Mutating a minibinder against a bacterial PqqD family protein

The target is a bacterial PqqD family protein, or possibly one domain of it.

Target sequence: MRYLRHPELRFTAVEGEGVVLHLGTRRYFTVSESGLAVLEALAAPRTLEELVPVVLSRYEVAPERAARSVRDFLERCLTAELLAVEQVG

Starting binder: GKLRIKFPVFAELSEEEFEKVREKAKKVAEAIRKLRKELTGKEEELEYEVTAYSAPKELKDKIIEYASKNGYLLFRVGDHYLLVKVIN

Modelled complex:
């Protein structure tokens, strides 16, 4: 499965954490520093396996912990409508 | 547009800690204002509520639950949480 950042997201960093606005729903979200890095990488379609190194390269965590954090973050993003369905195009 | 800050006292903060929370709250408000400008194409006066809590381990989950239930954005500032809710 490939994940892609919703095209209607706008976001910016505040001291490492991210503030996210979904233009369509008009809802705000906070993301952690690692969540922001994942969202930045999701400018292009990525698998969970491709996103784990993003966290590992930036933070001192065990690979299993990084994978769990990415999975949990992606699930929260899906619930919050922050991800798009990958389209052929 | 002009930012309005309401900062009720909820935690015992040193002067230095209070200033860090206050400064981050202003940065968050500016970030929200910039993002809303992308939505509307114009600057709007932003009204929001700000509060801070100490983040001892046993209270962390309660603060997170409170923020989620009440529509607060949750940020970290050292050992404290900064909660921001957009009113308008």

Nothing here is measured in a lab: the structures are computed, and every outcome is a model's prediction.

1. The first mutant has methionine in place of the binder's Ala31 and tryptophan in place of Phe75. Ala31, on the first helix, only grazes the target's Thr12, Val14 and Val19, while Phe75, on the third strand, rests against Glu17, Val19 and Thr30. The mutant ranks far worse than the start, and the model cannot place it reliably. Both side chains grow beside Val19, so crowding is plausible.

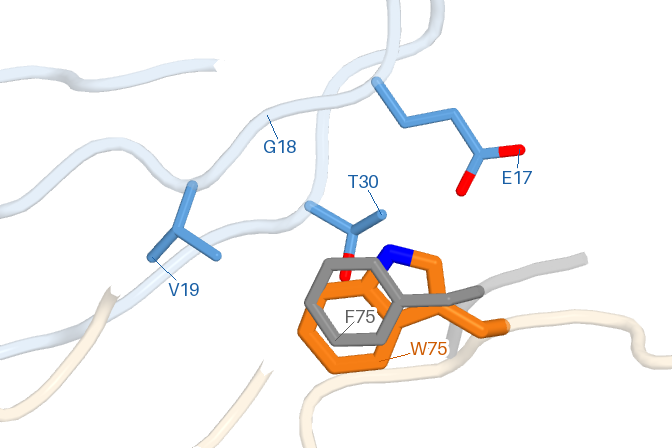
Tryptophan in place of Phe75 near the target's Glu17, Val19 and Thr30, with the old side chain gray, the new one orange and target residues blue. Only one of the repeated predictions is pictured each time, with dashes for its possible hydrogen bonds; some don't hold up in repeat predictions, and the text doesn't count them.

2. Histidine goes in place of the binder's Leu35, a helix residue nestled among the target's Arg10, Phe11, Thr12, Val19 and Leu21. The predicted loss is large, and no dependable binding mode emerges. This largely greasy patch probably suits a branched hydrocarbon better than a flat, polar ring.

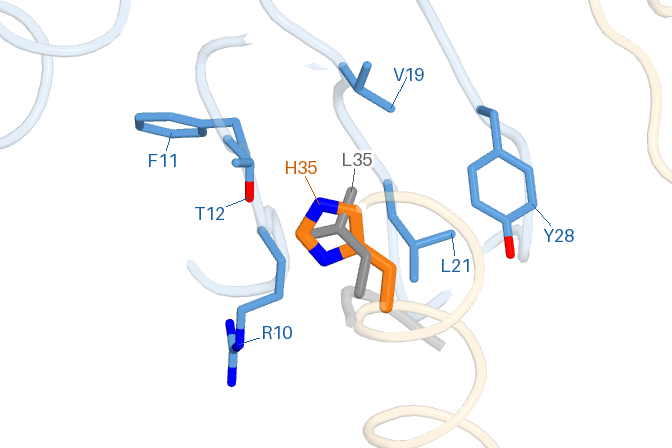
Histidine in place of Leu35, with the target's Arg10, Phe11, Thr12, Val19, Leu21 and Tyr28.

3. Next comes arginine in place of Phe18, which sits on the binder's first helix without lasting target contact. The mutant ranks better and becomes the best design so far. Arg18 also stays clear of the target, but the binder's Leu74 gains a backbone hydrogen bond to the target's Thr30. Any effect of the arginine is presumably indirect.

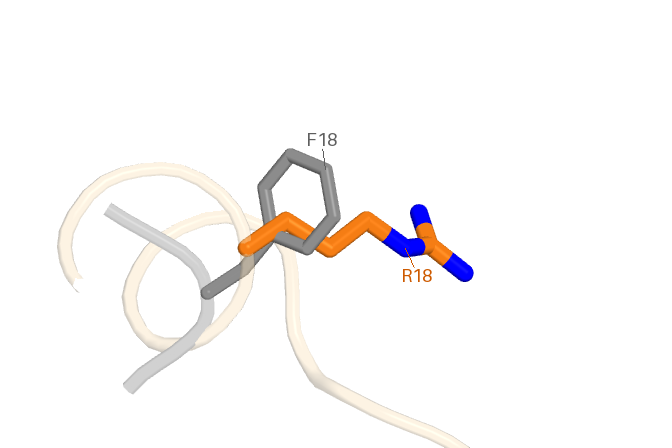
Arginine in place of Phe18, with no target residue close enough to draw.

4. Keeping Arg18, this mutant puts arginine in place of Lys24, tryptophan in place of Glu38 and glutamine in place of Leu39, all on the first helix. Lys24 touches the target's Val14 and forms salt bridges with Glu15 and Glu17, Glu38 pairs with Arg10, and Leu39 meets Leu23 and Arg26. Together they are predicted to impair binding severely. Arg24 loses Val14 and the Glu15 bridge, Trp38 touches Arg10 without pairing charges, and Gln39 trades Arg26 for Leu21. The lost salt bridges may outweigh a new hydrogen bond from the binder's Arg36 to the target's Tyr28.

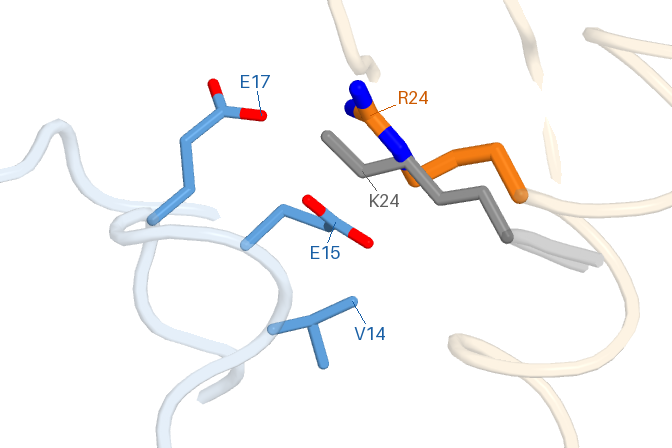
Arginine in place of Lys24, beside the target's Val14, Glu15 and Glu17.

5. On the binder's third strand, isoleucine goes in place of Leu73, which lies against the target's Tyr28 and Phe29, and tyrosine in place of Phe75, which covers Glu17, Val19 and Thr30. The pair ranks far worse. Ile73 loses Phe29, and although Tyr75 adds Val14, the binder's Arg76 loses its backbone hydrogen bond to Glu17. The binder's Lys24 and Glu38 lose some packing too, suggesting that these similar side chains still unsettle a close fit.

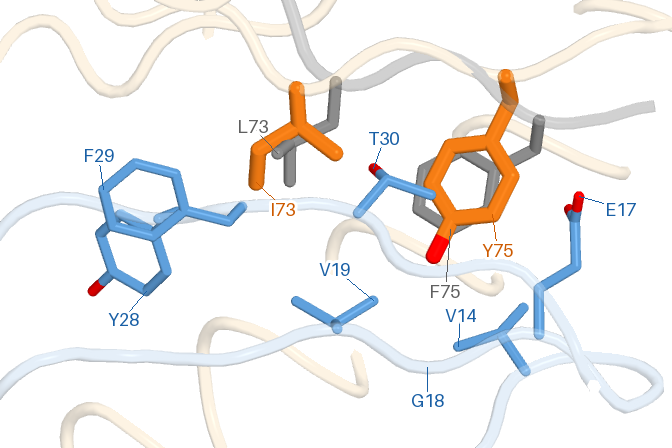
Isoleucine in place of Leu73 and tyrosine in place of Phe75, near the target's Val14, Glu17, Val19, Tyr28, Phe29 and Thr30.

6. This mutant has tyrosine in place of both Lys24, the partner of the target's Glu15 and Glu17, and Leu35, which fills the patch around Val19 and Leu21. A steep predicted loss follows, with no trustworthy placement. Tyrosine cannot supply the lysine's charge and may be too bulky for the leucine's site; either could be responsible.

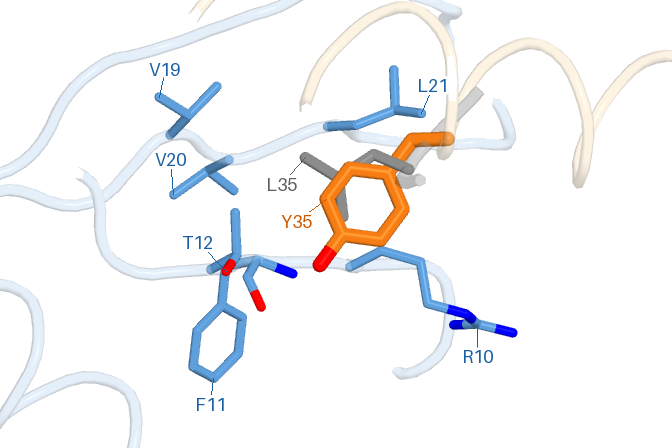
Tyrosine in place of Leu35, among the target's Arg10, Phe11, Thr12, Val19, Val20 and Leu21.

7. The first helix takes glutamate in place of Lys27, methionine in place of Arg36 and aspartate in place of Glu38. Lys27 pairs with the target's Glu15, Arg36 brushes Leu21 and Tyr28, and Glu38 pairs with Arg10. The mutant ranks far below the best design so far, and its position on the target is uncertain. Glu27 could repel Glu15, and the shorter Asp38 may struggle to reach Arg10.

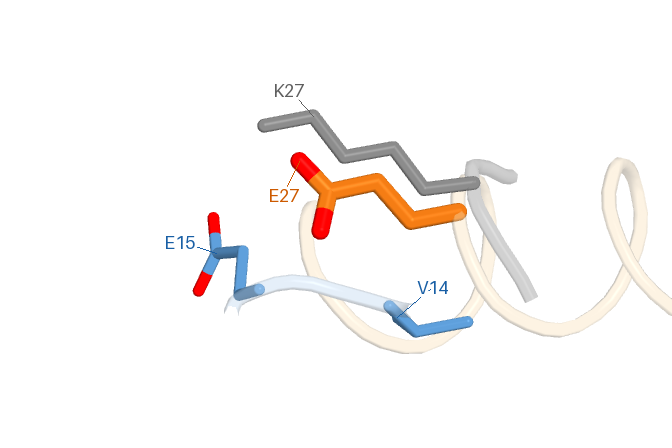
Glutamate in place of Lys27, near the target's Val14 and Glu15.

8. Lysine goes in place of Glu38, the partner of the target's Arg10, and tyrosine in place of Val86, which touches the target's Tyr28 from the fourth strand. Binding is predicted to suffer badly. Lys38 still lies against Arg10, but the salt bridge is gone, and Tyr86 finds no regular contact. Both the meeting of like charges and the lost packing are likely costs.

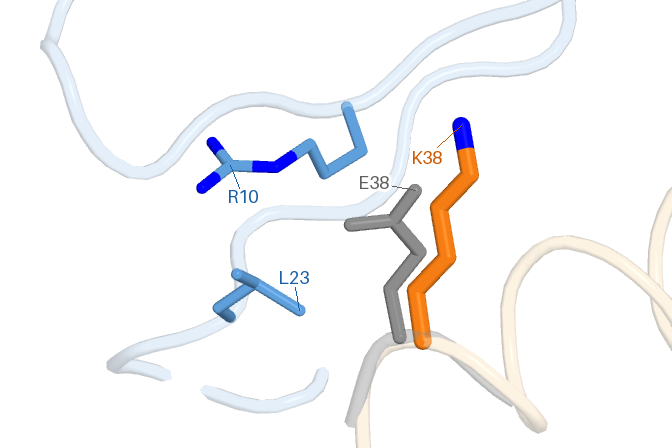
Lysine in place of Glu38, near the target's Arg10 and Leu23.

9. Here the binder has glutamate in place of Lys42, in a loop, and alanine in place of Val84, on the fourth strand. Neither original residue holds onto the target. The ranking is essentially unchanged, and the mutations are dropped. The new residues also stay off the interface, and the hydrogen bond between the binder's Arg36 and the target's Tyr28 appears without evident benefit.

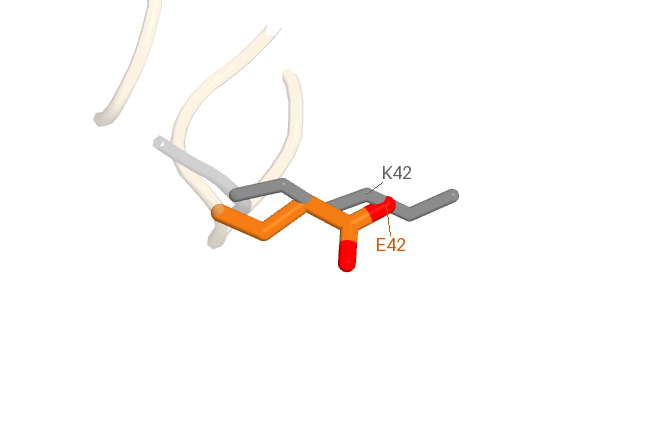
Glutamate in place of Lys42, with no target residue near enough to show.

10. Histidine in place of Leu73 comes with tryptophan in place of Val86. Both original residues touch the target's Tyr28, and Leu73 also meets Phe29. The result is a large predicted loss. His73 leaves both aromatic residues for Thr30, while Trp86 only skims Tyr28. This surface seems to suit the original aliphatic side chains better than rings.

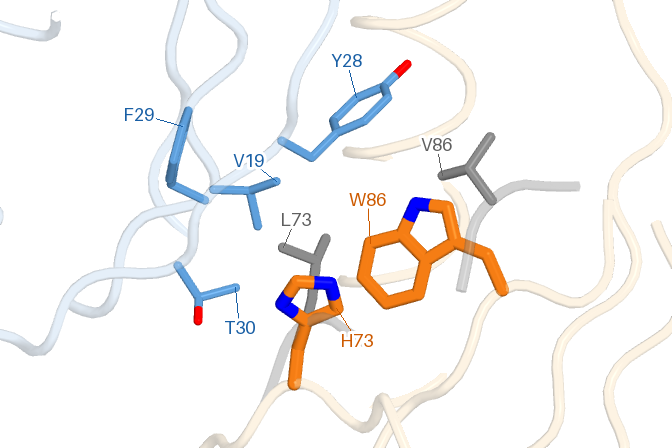
Histidine in place of Leu73 and tryptophan in place of Val86, with the target's Val19, Tyr28, Phe29 and Thr30.

11. Glutamate in place of Lys42 returns, now with alanine in place of Ser54, both at binder loop positions with no persistent target contact. The mutant ranks about level and is not kept. Neither new residue engages the target, which fits the lack of effect.

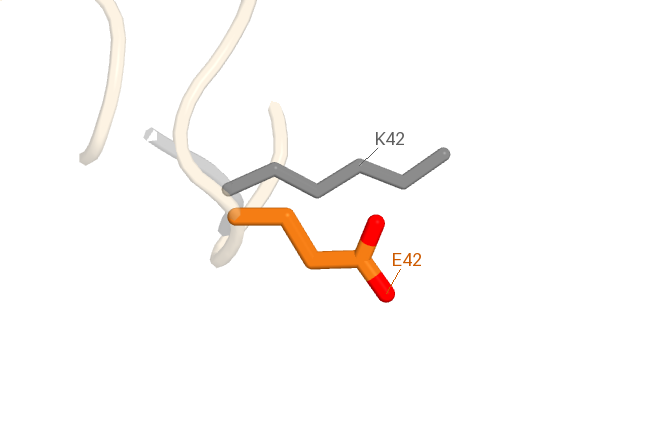
Glutamate in place of Lys42, with no target residue within drawing range.

12. This mutant has isoleucine in place of Thr40 on the first helix, serine in place of Glu58 in a loop, and phenylalanine in place of Tyr66 on the second helix. None of the originals contacts the target consistently. The set is predicted to improve binding, and all three join Arg18. Ile40 makes a backbone hydrogen bond to the target's Arg26, while Ser58 and Phe66 stay off the interface. The binder's Glu38 picks up Leu23, Leu39 trades Arg26 for Leu21, and Lys42 comes near the like-charged Arg26. The helix end may sit better, but no single mutation can be credited.

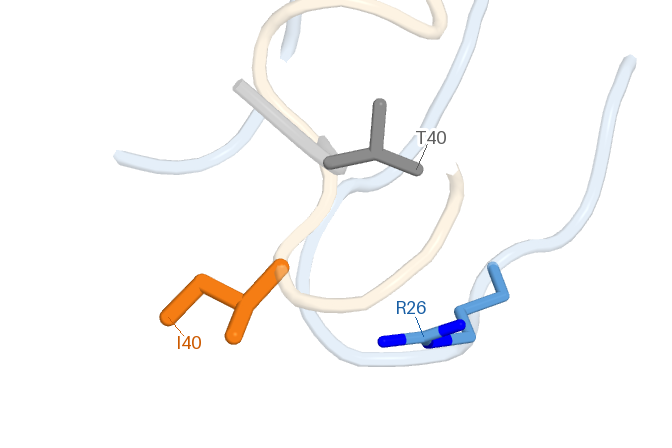
Isoleucine in place of Thr40, beside the target's Arg26.

13. The next mutant carries glutamate in place of Lys24 and methionine in place of both Arg36 and Arg76. Lys24 bridges the target's Glu15 and Glu17, Arg36 lightly touches Leu21 and Tyr28, and Arg76 bonds through the backbone to Glu17. It ranks far worse, and the model settles on no convincing complex. Putting an acid beside the target's glutamates is the likeliest problem, though the methionines may contribute.

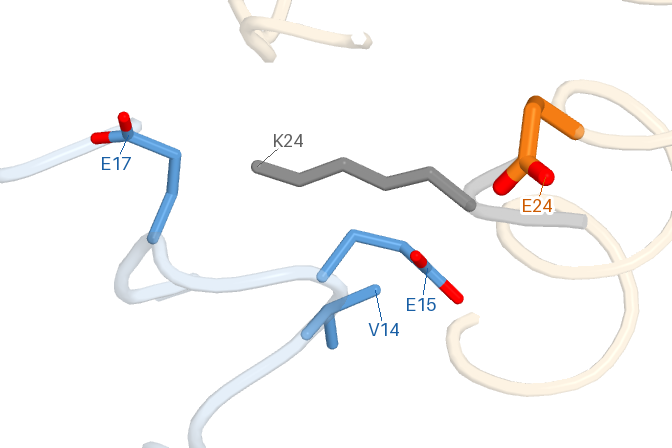
Glutamate in place of Lys24, near the target's Val14, Glu15 and Glu17.

14. Tryptophan goes in place of Lys24, by the target's Glu15 and Glu17, and tyrosine in place of Leu73, by Tyr28 and Phe29. The predicted loss is heavy. The binder shifts, bringing Trp24 to Thr30 and Tyr73 to Glu17. Its Glu44 gains a salt bridge to the target's Arg26, among other new contacts, but the backbone hydrogen bonds of Ile40 and Leu74 disappear. The original arrangement apparently cannot accommodate this pair.

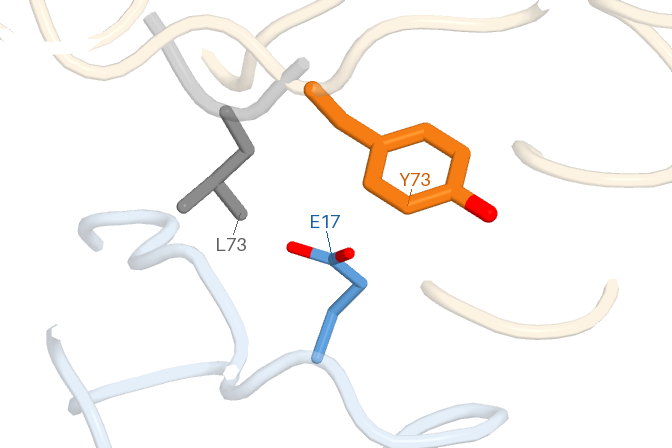
Tyrosine in place of Leu73 near the target's Glu17, with the old binder overlaid on the new pose.

15. Leucine goes in place of Pro8 on the first strand, with alanine in place of Ser54 in a loop. Neither original has a stable target contact. This brings a predicted gain, and both are kept. The new residues remain off the interface, but the binder's Arg36 now packs against and hydrogen bonds to the target's Tyr28, and Leu39 returns from Leu21 to Arg26. Ile40 loses its hydrogen bond, and Lys24 its packing against Glu15. Removing a proline may regularize the strand, though the contacts do not explain the gain and Leu8 is never tested alone.

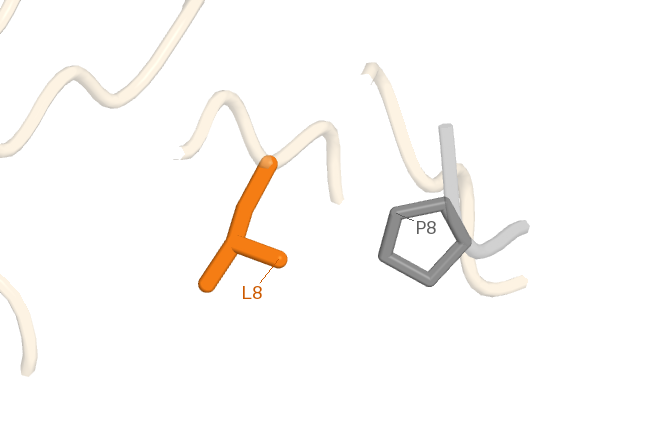
Leucine in place of Pro8, with the old binder overlaid on the new pose and no target residue close enough to draw.

16. Lysine goes in place of Ile32, which leans on the target's Tyr28 from the first helix, and tyrosine in place of Phe75, over Glu17, Val19 and Thr30. The mutant ranks much worse and has no reliable placement. Burying a charge at position 32 could be costly, and Tyr75 also appears in the large loss of mutant 5, so both are suspects.

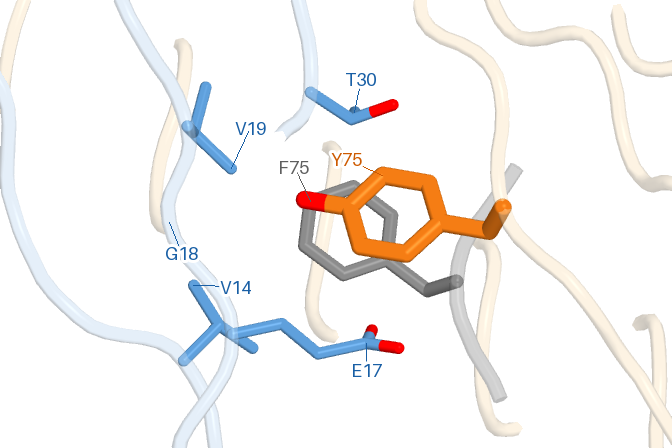
Tyrosine in place of Phe75, near the target's Val14, Glu17, Val19 and Thr30.

The best design overall is mutant 15, which carries Leu8, Arg18, Ile40, Ala54, Ser58 and Phe66. It ranks far better than the start, and its predicted interface is confident.

Final binder: GKLRIKFLVFAELSEEEREKVREKAKKVAEAIRKLRKELIGKEEELEYEVTAYAAPKSLKDKIIEFASKNGYLLFRVGDHYLLVKVIN

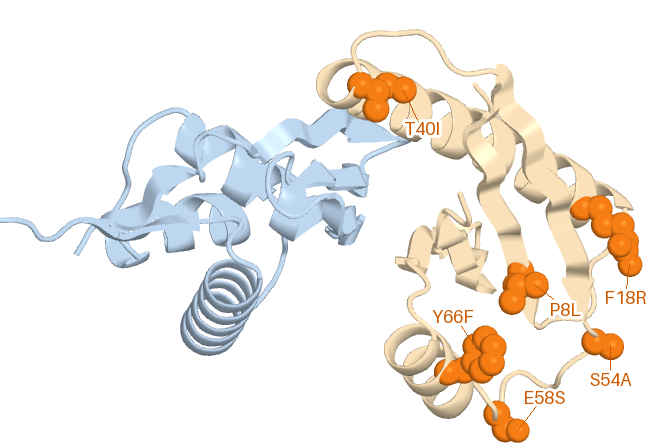
The final complex, with the target pale blue, the binder pale orange and the side chains that differ from the start as orange spheres.

For this target, the predictions favor a hydrophobic center flanked by matched charges. The binder's Leu35 fills the patch around the target's Phe11, Val19 and Leu21, and Leu39 meets Leu23 and Arg26. Aliphatic Ile32, Leu73 and Val86 gather around the target's Tyr28, joined by Arg36, while Phe75 covers Val19 and Thr30. The binder's Lys24 and Lys27 supply positive charge to the target's Glu15 and Glu17, and Glu38 supplies negative charge to Arg10. Backbone hydrogen bonds tie the binder's Leu74 and Arg76 to the target's Thr30 and Glu17.

The predictions disfavor reversing or removing those charges, adding polarity to the center, and introducing new or larger rings at its packing positions. Only histidine at position 35 is shown to be unfavorable by itself; the other warnings come from combined mutations. Every predicted gain comes from positions that had no lasting target contact, so the favored approach is to preserve the contacting side chains and vary the scaffold around them.